# Shaping a nanobody against endoribonuclease YoeB

The target is YoeB from Aerococcaceae: MKIHWSRRAVIEREYWKEHNPKVYDKLYQLLGAIKETPYQGLGKREALKFDLSGYWSRRLTRQDRLVYRVTDQAIEVLSCKYHY

The starting binder is a nanobody: EVQLVESGGGLVQPGGSLRLSCAASGFTFSDSLMYWVRQAPGKGLEWVSEIHDDGDFIKYADSVEGRFTISRDNAKNTLYLQMNSLRPEDTAVYYCAKLNLSGDDGKRVGGSRGQGTLVTVSS

Computed backbone of the complex, before any changes:
Amino acid sequence: MKIHWSRRAVIEREYWKEHNPKVYDKLYQLLGAIKETPYQGLGKREALKFDLSGYWSRRLTRQDRLVYRVTDQAIEVLSCKYHY
Amino acid sequence: EVQLVESGGGLVQPGGSLRLSCAASGFTFSDSLMYWVRQAPGKGLEWVSEIHDDGDFIKYADSVEGRFTISRDNAKNTLYLQMNSLRPEDTAVYYCAKLNLSGDDGKRVGGSRGQGTLVTVSS
């Protein structure tokens, strides 16, 4: 399973890599956990049914979230900074 | 206050075309993922298409790919849906939507929708 990064998400990922490596490490730990349980215990069909956009949120820091969607082929990361 | 106002719906014959517009205000349009959903009579909501904030990523539902084109004009705060080769099954109320990036850990991210515009495809 691949990780596809939006243009915004690339900029934010590189910000974490440069300015806070602990958050950068947490980001990849979360992505690893998402690969193991992509729909948080729900079936794929049920998860998509509840939220038509298909996007989920995971906490990175008190102020920052990882916003992502899971497809058959990839984890699509929309953003990983701010938005709480 | 987020406001989304759809327009451009109407009655068309099968094979025809329509262009939907969505005027947005009350948020930073150029920072927002925008999408279209539709609801056919007596059915649930169906996701149709989305476009990322800078227009670099566009995705379509299989049922409309090749016929519909989503676009945005960030200078005019406007989202568009060009619908070609329309069929009776495309009949629905079409809603413009904005993804709300605020959300609790481990939860789905929701969206804000407008009031919708009716598209009827009938001979």
């Amino acid at each position: 399973m691949k990780i596809h990064w939006s243009r915004r998400a690339v900029i934010e990922r590189e910000y974490w890599k440069e300015h806070n490596p602990k958050v950068y490490d947490k980001l990849y730990q979360l992505l690893g956990a998402i690969k193991e349980t992509p729909y948080q215990g729900l079936g794929k069909r049920e998860a998509l049914k509840f939220d038509l956009s298909g996007y989920w949120s995971r906490r990175l820091t008190r102020q920052d979230r990882l916003v992502y969607r899971v497809t058959d082929q990839a984890i699509e990361v929309l953003s990983c900074k701010y938005h709480y | 206050e987020v406001q989304l106002v759809e327009s451009g719906g109407g009655l068309v014959q099968p094979g025809g075309s329509l262009r939907l517009s969505c005027a947005a205000s009350g948020f930073t349009f150029s920072d927002s993922l925008m999408y279209w959903v539709r609801q056919a009579p007596g059915k649930g909501l169906e996701w149709v298409s989305e476009i990322h904030d800078d227009g670099d990523f566009i995705k379509y539902a299989d049922s409309v790919e090749g016929r519909f084109t989503i676009s945005r004009d960030n200078a005019k705060n406007t989202l568009y849906l060009q619908m070609n080769s329309l069929r009776p099954e495309d009949t629905a109320v079409y809603y413009c939507a904005k993804l709300n990036l605020s959300g609790d850990d481990g939860k789905r991210v929701g969206g804000s929708r407008g009031q919708g515009t009716l598209v009827t495809v009938s001979s």

The site spans target strands carrying Trp56 to Arg59, Arg69 and Leu78, the loop from Asp51 to Tyr55, and helical Arg7 and Arg8. The binder's CDR3 loop pairs backbones with target Tyr55 and Ser57, CDR2 supplies salt bridges, and the framework covers target Leu52.

Numbering is sequential along each chain and follows no antibody scheme. All structures and binding effects here are computed, not measured in a laboratory.

## Step 1

In terms of predicted binding, Glu50Trp/Asp56Tyr/Gly103Leu/Gly106Gln is a large setback from the starting design. Binder Glu50 originally hydrogen-bonds to target Tyr55 and forms a salt bridge with Arg69. Tryptophan lacks that charge, a possible cause, but the variant has no reliable pose to inspect.

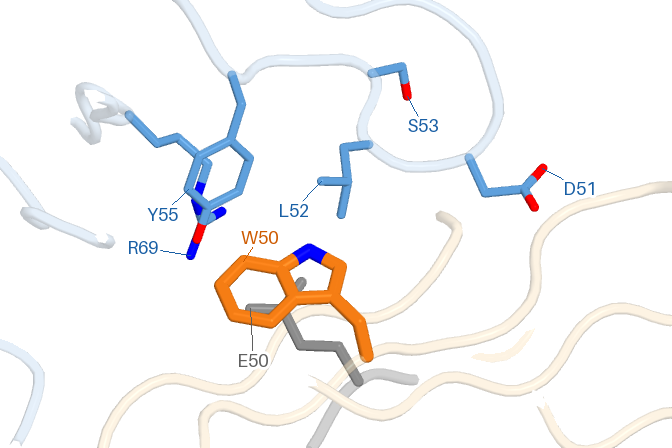
Glu50Trp, with the old side chain gray, the new one orange, and target residues including Tyr55 and Arg69 blue. Throughout, dashed lines are the polar contacts of just the one model drawn; only those that persist from model to model count as bonds in the text.

## Step 2

Note that His52Phe is expected to strengthen the complex, and it is carried forward. In CDR2, histidine rests against target Leu78, while phenylalanine also reaches Ser6 and Arg8. The larger, nonpolar ring probably covers this patch better. Binder Asp31 also gains a salt bridge to target Arg8.

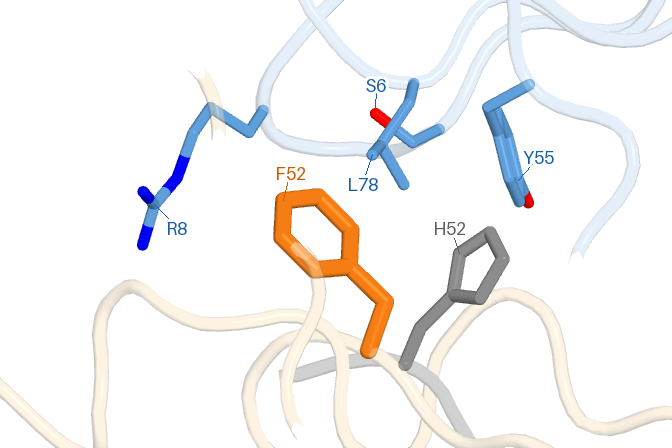
His52Phe beside target Ser6, Arg8 and Leu78.

## Step 3

Glu50Tyr/Leu99Tyr/Leu101His/Lys107Phe greatly weakens predicted binding relative to the best design so far. It removes the charge facing target Arg69 and puts rings where CDR3 leucines touch target Tyr55 and Val67. Lost charge pairing or crowding could be responsible, though no dependable pose emerges.

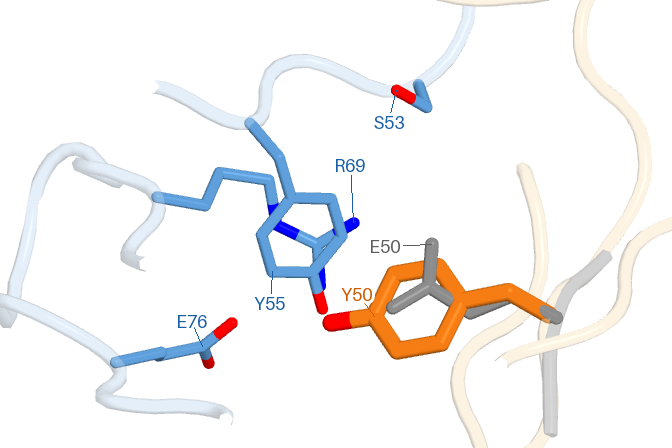
Glu50Tyr, laid onto the earlier design's pose, near target Tyr55 and Arg69.

## Step 4

For modelled binding, Lys107Val is neither a gain nor a loss, so lysine stays. Either residue at this CDR3 position hydrogen-bonds to target Ser57 backbone to backbone, which may explain why the side chain matters little.

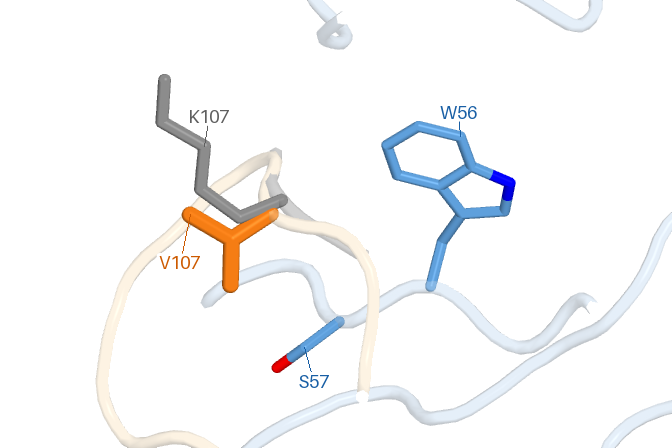
Lys107Val beside target Trp56 and Ser57.

## Step 5

Leu33Met/Gly106Gln/Arg108Val is expected to weaken the complex severely. Beforehand, binder Leu33 touches target Tyr55 and Leu78, and binder Gly106 pairs with target Ser57. Binder Arg108 lies against target Phe50 and Trp56 and forms a salt bridge with Asp51. Valine lacks arginine's reach and charge, but without a trustworthy pose the cause remains open.

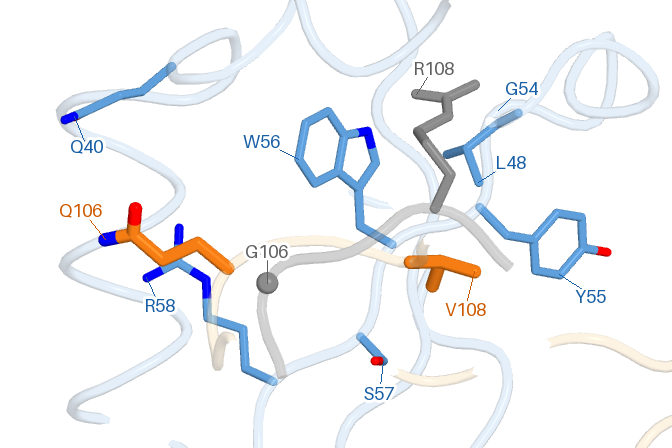
Arg108Val and Gly106Gln near target Trp56 and Ser57.

## Step 6

Asp54Glu/Leu101Val/Ser102Gly/Val109Ala leaves predicted binding about unchanged and is not kept. Binder Val101 preserves contact with target Val67, but binder position 54 loses its salt bridge to target Arg7, and position 109 loses steady contact altogether. The contacts do not explain why these losses cost so little.

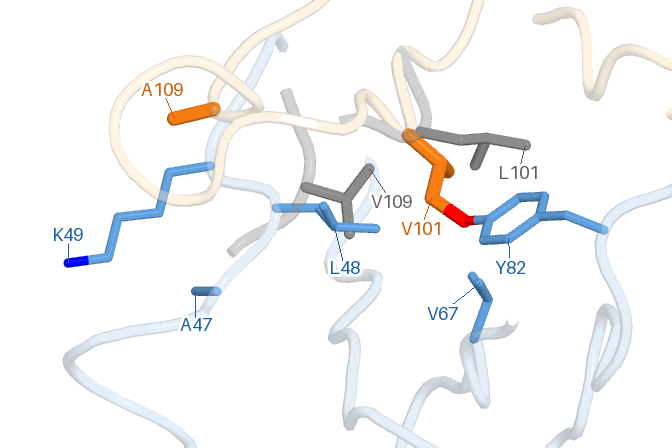
Val109Ala and Leu101Val, with the old binder laid onto the new pose, near target Leu48 and Val67.

## Step 7

In terms of predicted binding, Phe57Trp/Gly103Pro/Val109Ala/Gly111Ser improves on the best design so far, and all four edits are kept. In CDR2, Trp57 retains packing against target Ser6, Glu76 and Leu78 and adds a hydrogen bond to Tyr55, which phenylalanine's ring cannot offer.

In CDR3, the Pro103 backbone bonds to target Arg65, and proline may stiffen the loop. Binder Ala109 keeps the backbone pairing with target Tyr55, while binder Ser111 makes no lasting contact. No single edit can take the credit.

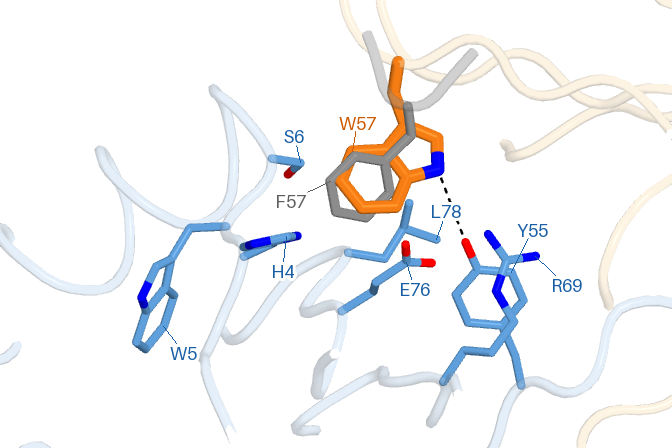
Phe57Trp among target Ser6, Tyr55, Glu76 and Leu78.

## Step 8

Note that Leu33Phe/Tyr35Asn/Arg108Leu is expected to weaken the complex greatly. In CDR1, it enlarges the residue against target Tyr55 and Leu78 and shrinks the one against Ser53. It also removes the arginine that bonds to the backbone of target Ala47. Any of these could matter, and the variant cannot be placed with confidence.

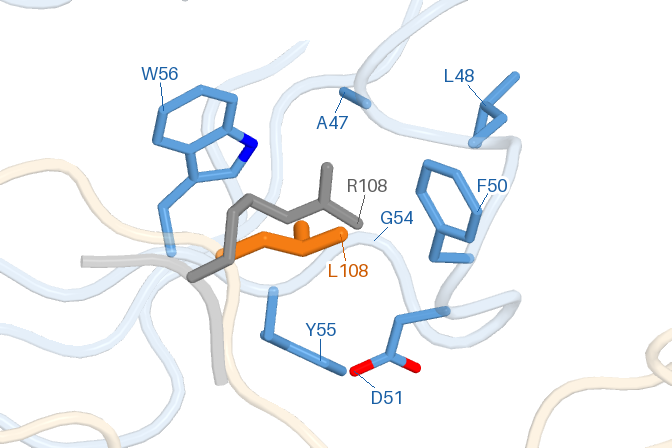
Arg108Leu near target Ala47, Phe50 and Trp56.

## Step 9

Phe52His/Asp53Ser/Ala109Val weakens modelled binding. Target Arg8 loses both its packing with binder position 52 and its salt bridge with binder Asp53. Binder Val109 adds contact with target Trp56, apparently too little to compensate. This agrees with the preference for phenylalanine in step 2.

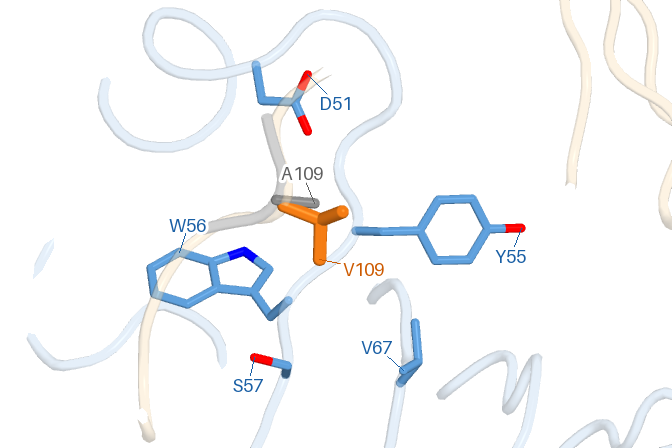
Ala109Val beside target Tyr55 and Trp56.

## Step 10

For predicted binding, Phe52His/Trp57Phe/Pro103Gly/Ala109Val falls far behind the best design so far. All four edits restore starting residues. Binder His52 loses contact with target Arg8, and binder Phe57 only grazes target Arg69 and Glu76, giving up the bond to Tyr55. The CDR3 backbone bonds survive, so the loss probably lies mainly in CDR2.

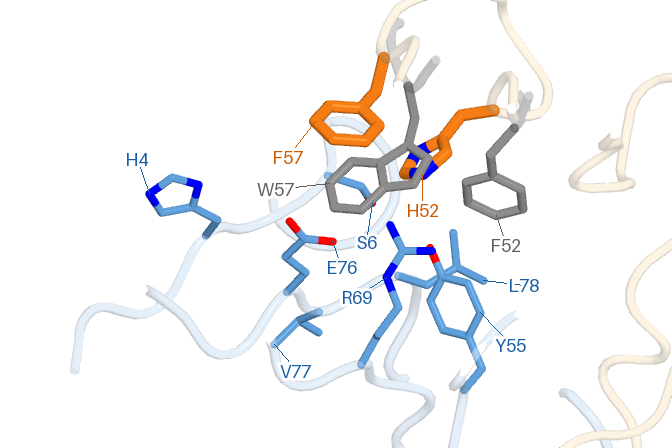
Trp57Phe and Phe52His near target Tyr55, Glu76 and Leu78.

## Step 11

Ser30Pro/Tyr35Arg/Leu101Ser/Arg108Ser is expected to give a much weaker complex. Binder Arg35 bonds to the backbone of target Leu52 and Ser53 but brings positive charge close to Arg69. The new serines give up packing against target Val67, His83 and Phe50. Repulsion and lost packing plausibly outweigh the added hydrogen bonds.

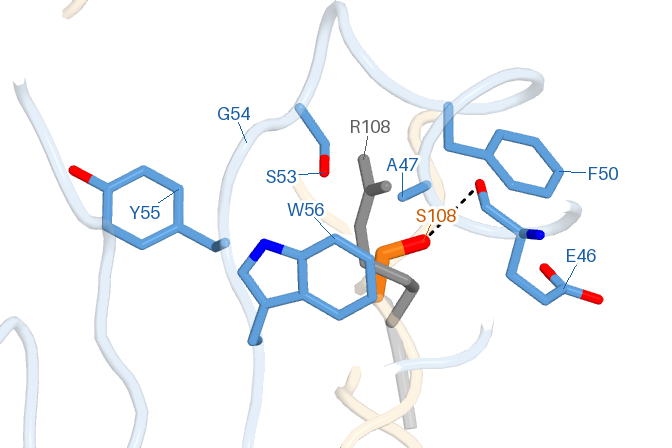
Arg108Ser near target Ala47, Phe50 and Trp56.

## Step 12

Glu50Asp/Lys59Asn/Arg108Ile sharply weakens computed binding, leaving no credible pose. Aspartate keeps its charge but may be too short to reach target Tyr55 and Arg69. Asparagine cannot replace the salt bridge from binder Lys59 to target Glu76, nor can isoleucine's side chain bond to target Ala47. These effects cannot be separated.

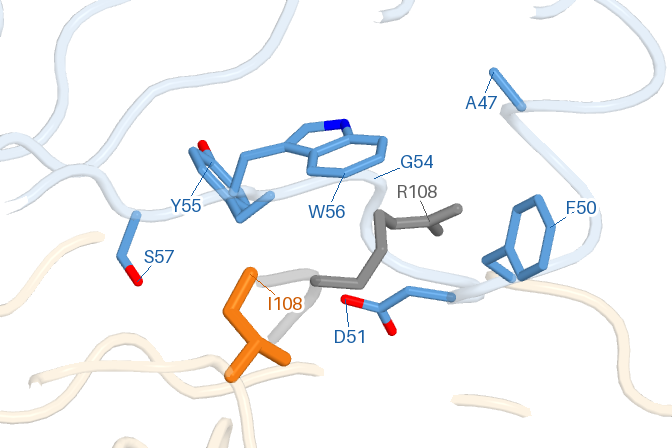
Arg108Ile, laid onto the earlier design's pose, near target Ala47 and Trp56.

## Step 13

In terms of predicted binding, Trp57Leu is a major loss, and the binder no longer settles into a clear position. This single edit isolates binder Trp57. Leucine is hydrophobic too, so the broad ring against target Ser6, Glu76 and Leu78, its hydrogen bond to Tyr55, or both seem to matter.

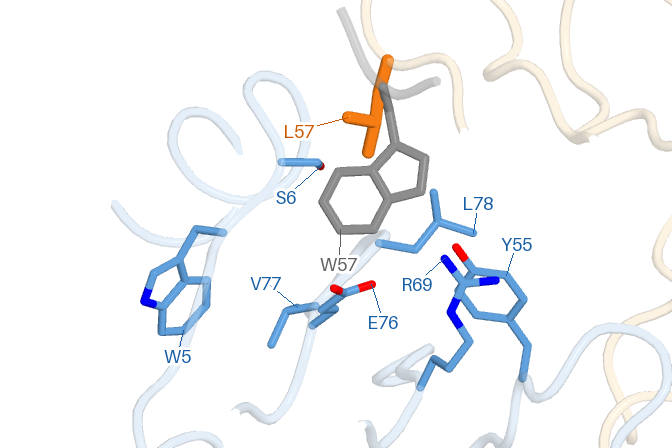
Trp57Leu among target Ser6, Tyr55, Glu76 and Leu78.

## Step 14

Note that Leu33Val/Glu50Asp/Phe52His is expected to weaken the complex substantially. Each edit shrinks a side chain touching target Tyr55 or Leu78, possibly leaving that surface poorly covered. The resulting pose is too uncertain to confirm this.

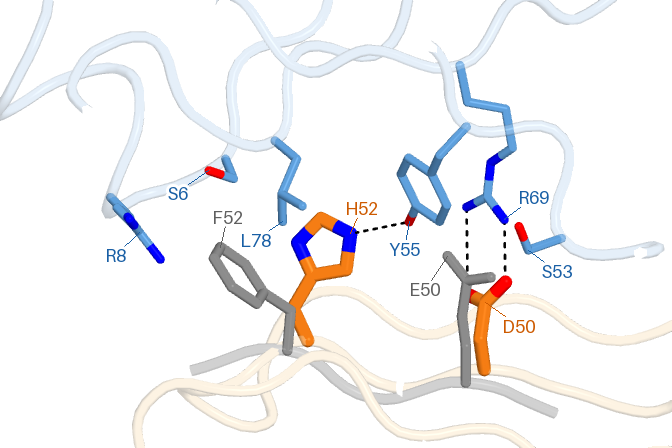
Phe52His and Glu50Asp near target Arg8, Tyr55, Arg69 and Leu78.

## Step 15

Phe52Tyr/Asp54Glu/Ser102Gly leaves modelled binding essentially unchanged and is set aside. Binder Tyr52 keeps the packing against target Arg8 and Leu78 and adds a hydrogen bond to Arg8. The backbone of binder Gly102 bonds to target Arg65, while binder Glu54 has no steady partner. Extra hydrogen bonds need not bring a net gain.

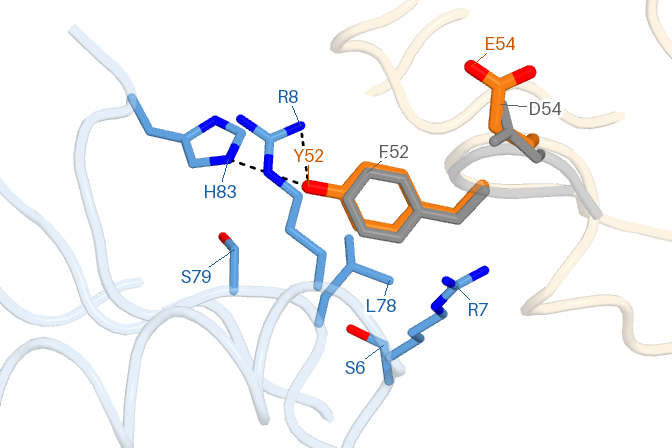
Phe52Tyr and Asp54Glu near target Arg7, Arg8 and Leu78.

## Step 16

For predicted binding, Asp105Asn is about level with the best design so far, so aspartate stays. Both CDR3 residues lie against target Arg58 and Arg59 and bond to the latter's backbone. Shape and hydrogen bonding appear to matter more here than charge.

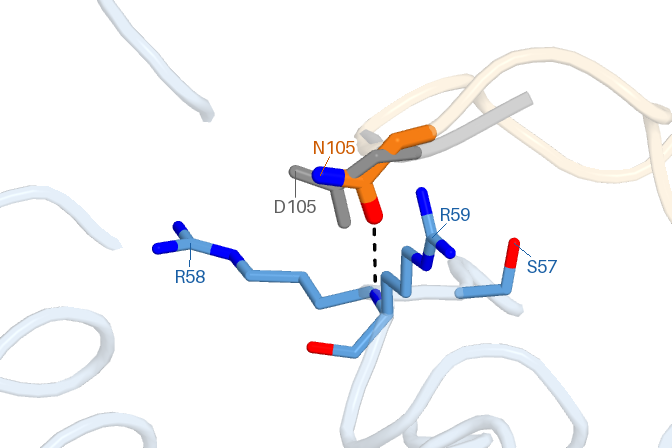
Asp105Asn beside target Arg58 and Arg59.

## Step 17

Asp54Glu/Leu101Val/Lys107Val is expected to strengthen the complex and is carried forward. Binder Glu54 makes no stable contact, and binder Val101 keeps target Val67 and His83 but loses Tyr84. Binder Val107 still pairs with target Ser57, which now also bonds to the backbones of binder Ser102 and Asp104.

The branched valines may favor a better-fitting CDR3 shape. Each edit appears earlier in a neutral step, so the benefit seems to depend on the combination or its surroundings.

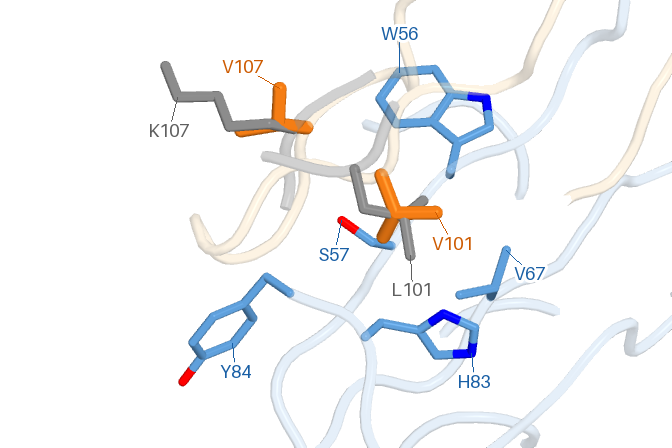
Leu101Val and Lys107Val near target Ser57, Val67 and His83.

## The resulting design

The best design overall combines the edits from steps 2, 7 and 17: EVQLVESGGGLVQPGGSLRLSCAASGFTFSDSLMYWVRQAPGKGLEWVSEIFDEGDWIKYADSVEGRFTISRDNAKNTLYLQMNSLRPEDTAVYYCAKLNVSPDDGVRAGSSRGQGTLVTVSS

It is predicted to bind far better than the starting design, with moderate confidence in the modelled interface.

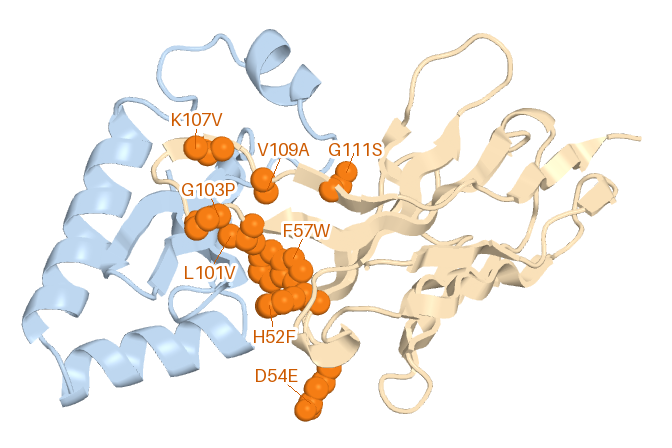
The whole final complex, with the target pale blue, the binder pale orange, and side chains that differ from the start as orange spheres.

## What this target wants from a binder

The predictions most clearly favor aromatic CDR2 residues around target Leu78. Single edits support phenylalanine over histidine at binder position 52 and tryptophan over leucine at 57. Tyrosine also appears acceptable at 52.

They also favor keeping binder Glu50 and Lys59 opposite target Arg69 and Glu76, binder Leu33 and Tyr35 against the target's Asp51 to Tyr55 loop, and the long binder Arg108 against target Trp56. Every variant altering these fares much worse, though always with other edits present. The hydrophobic framework contact with target Leu52 persists but is untested.

Along target Tyr55 to Ser57, CDR3 works largely through its backbone. The favored loop has proline at 103, glycine at 106, and compact nonpolar residues at 101, 107 and 109, with either aspartate or asparagine tolerated at 105.

The predictions argue against shrinking the CDR2 aromatics, placing positive charge near target Arg69, and trading established packing for extra hydrogen bonds.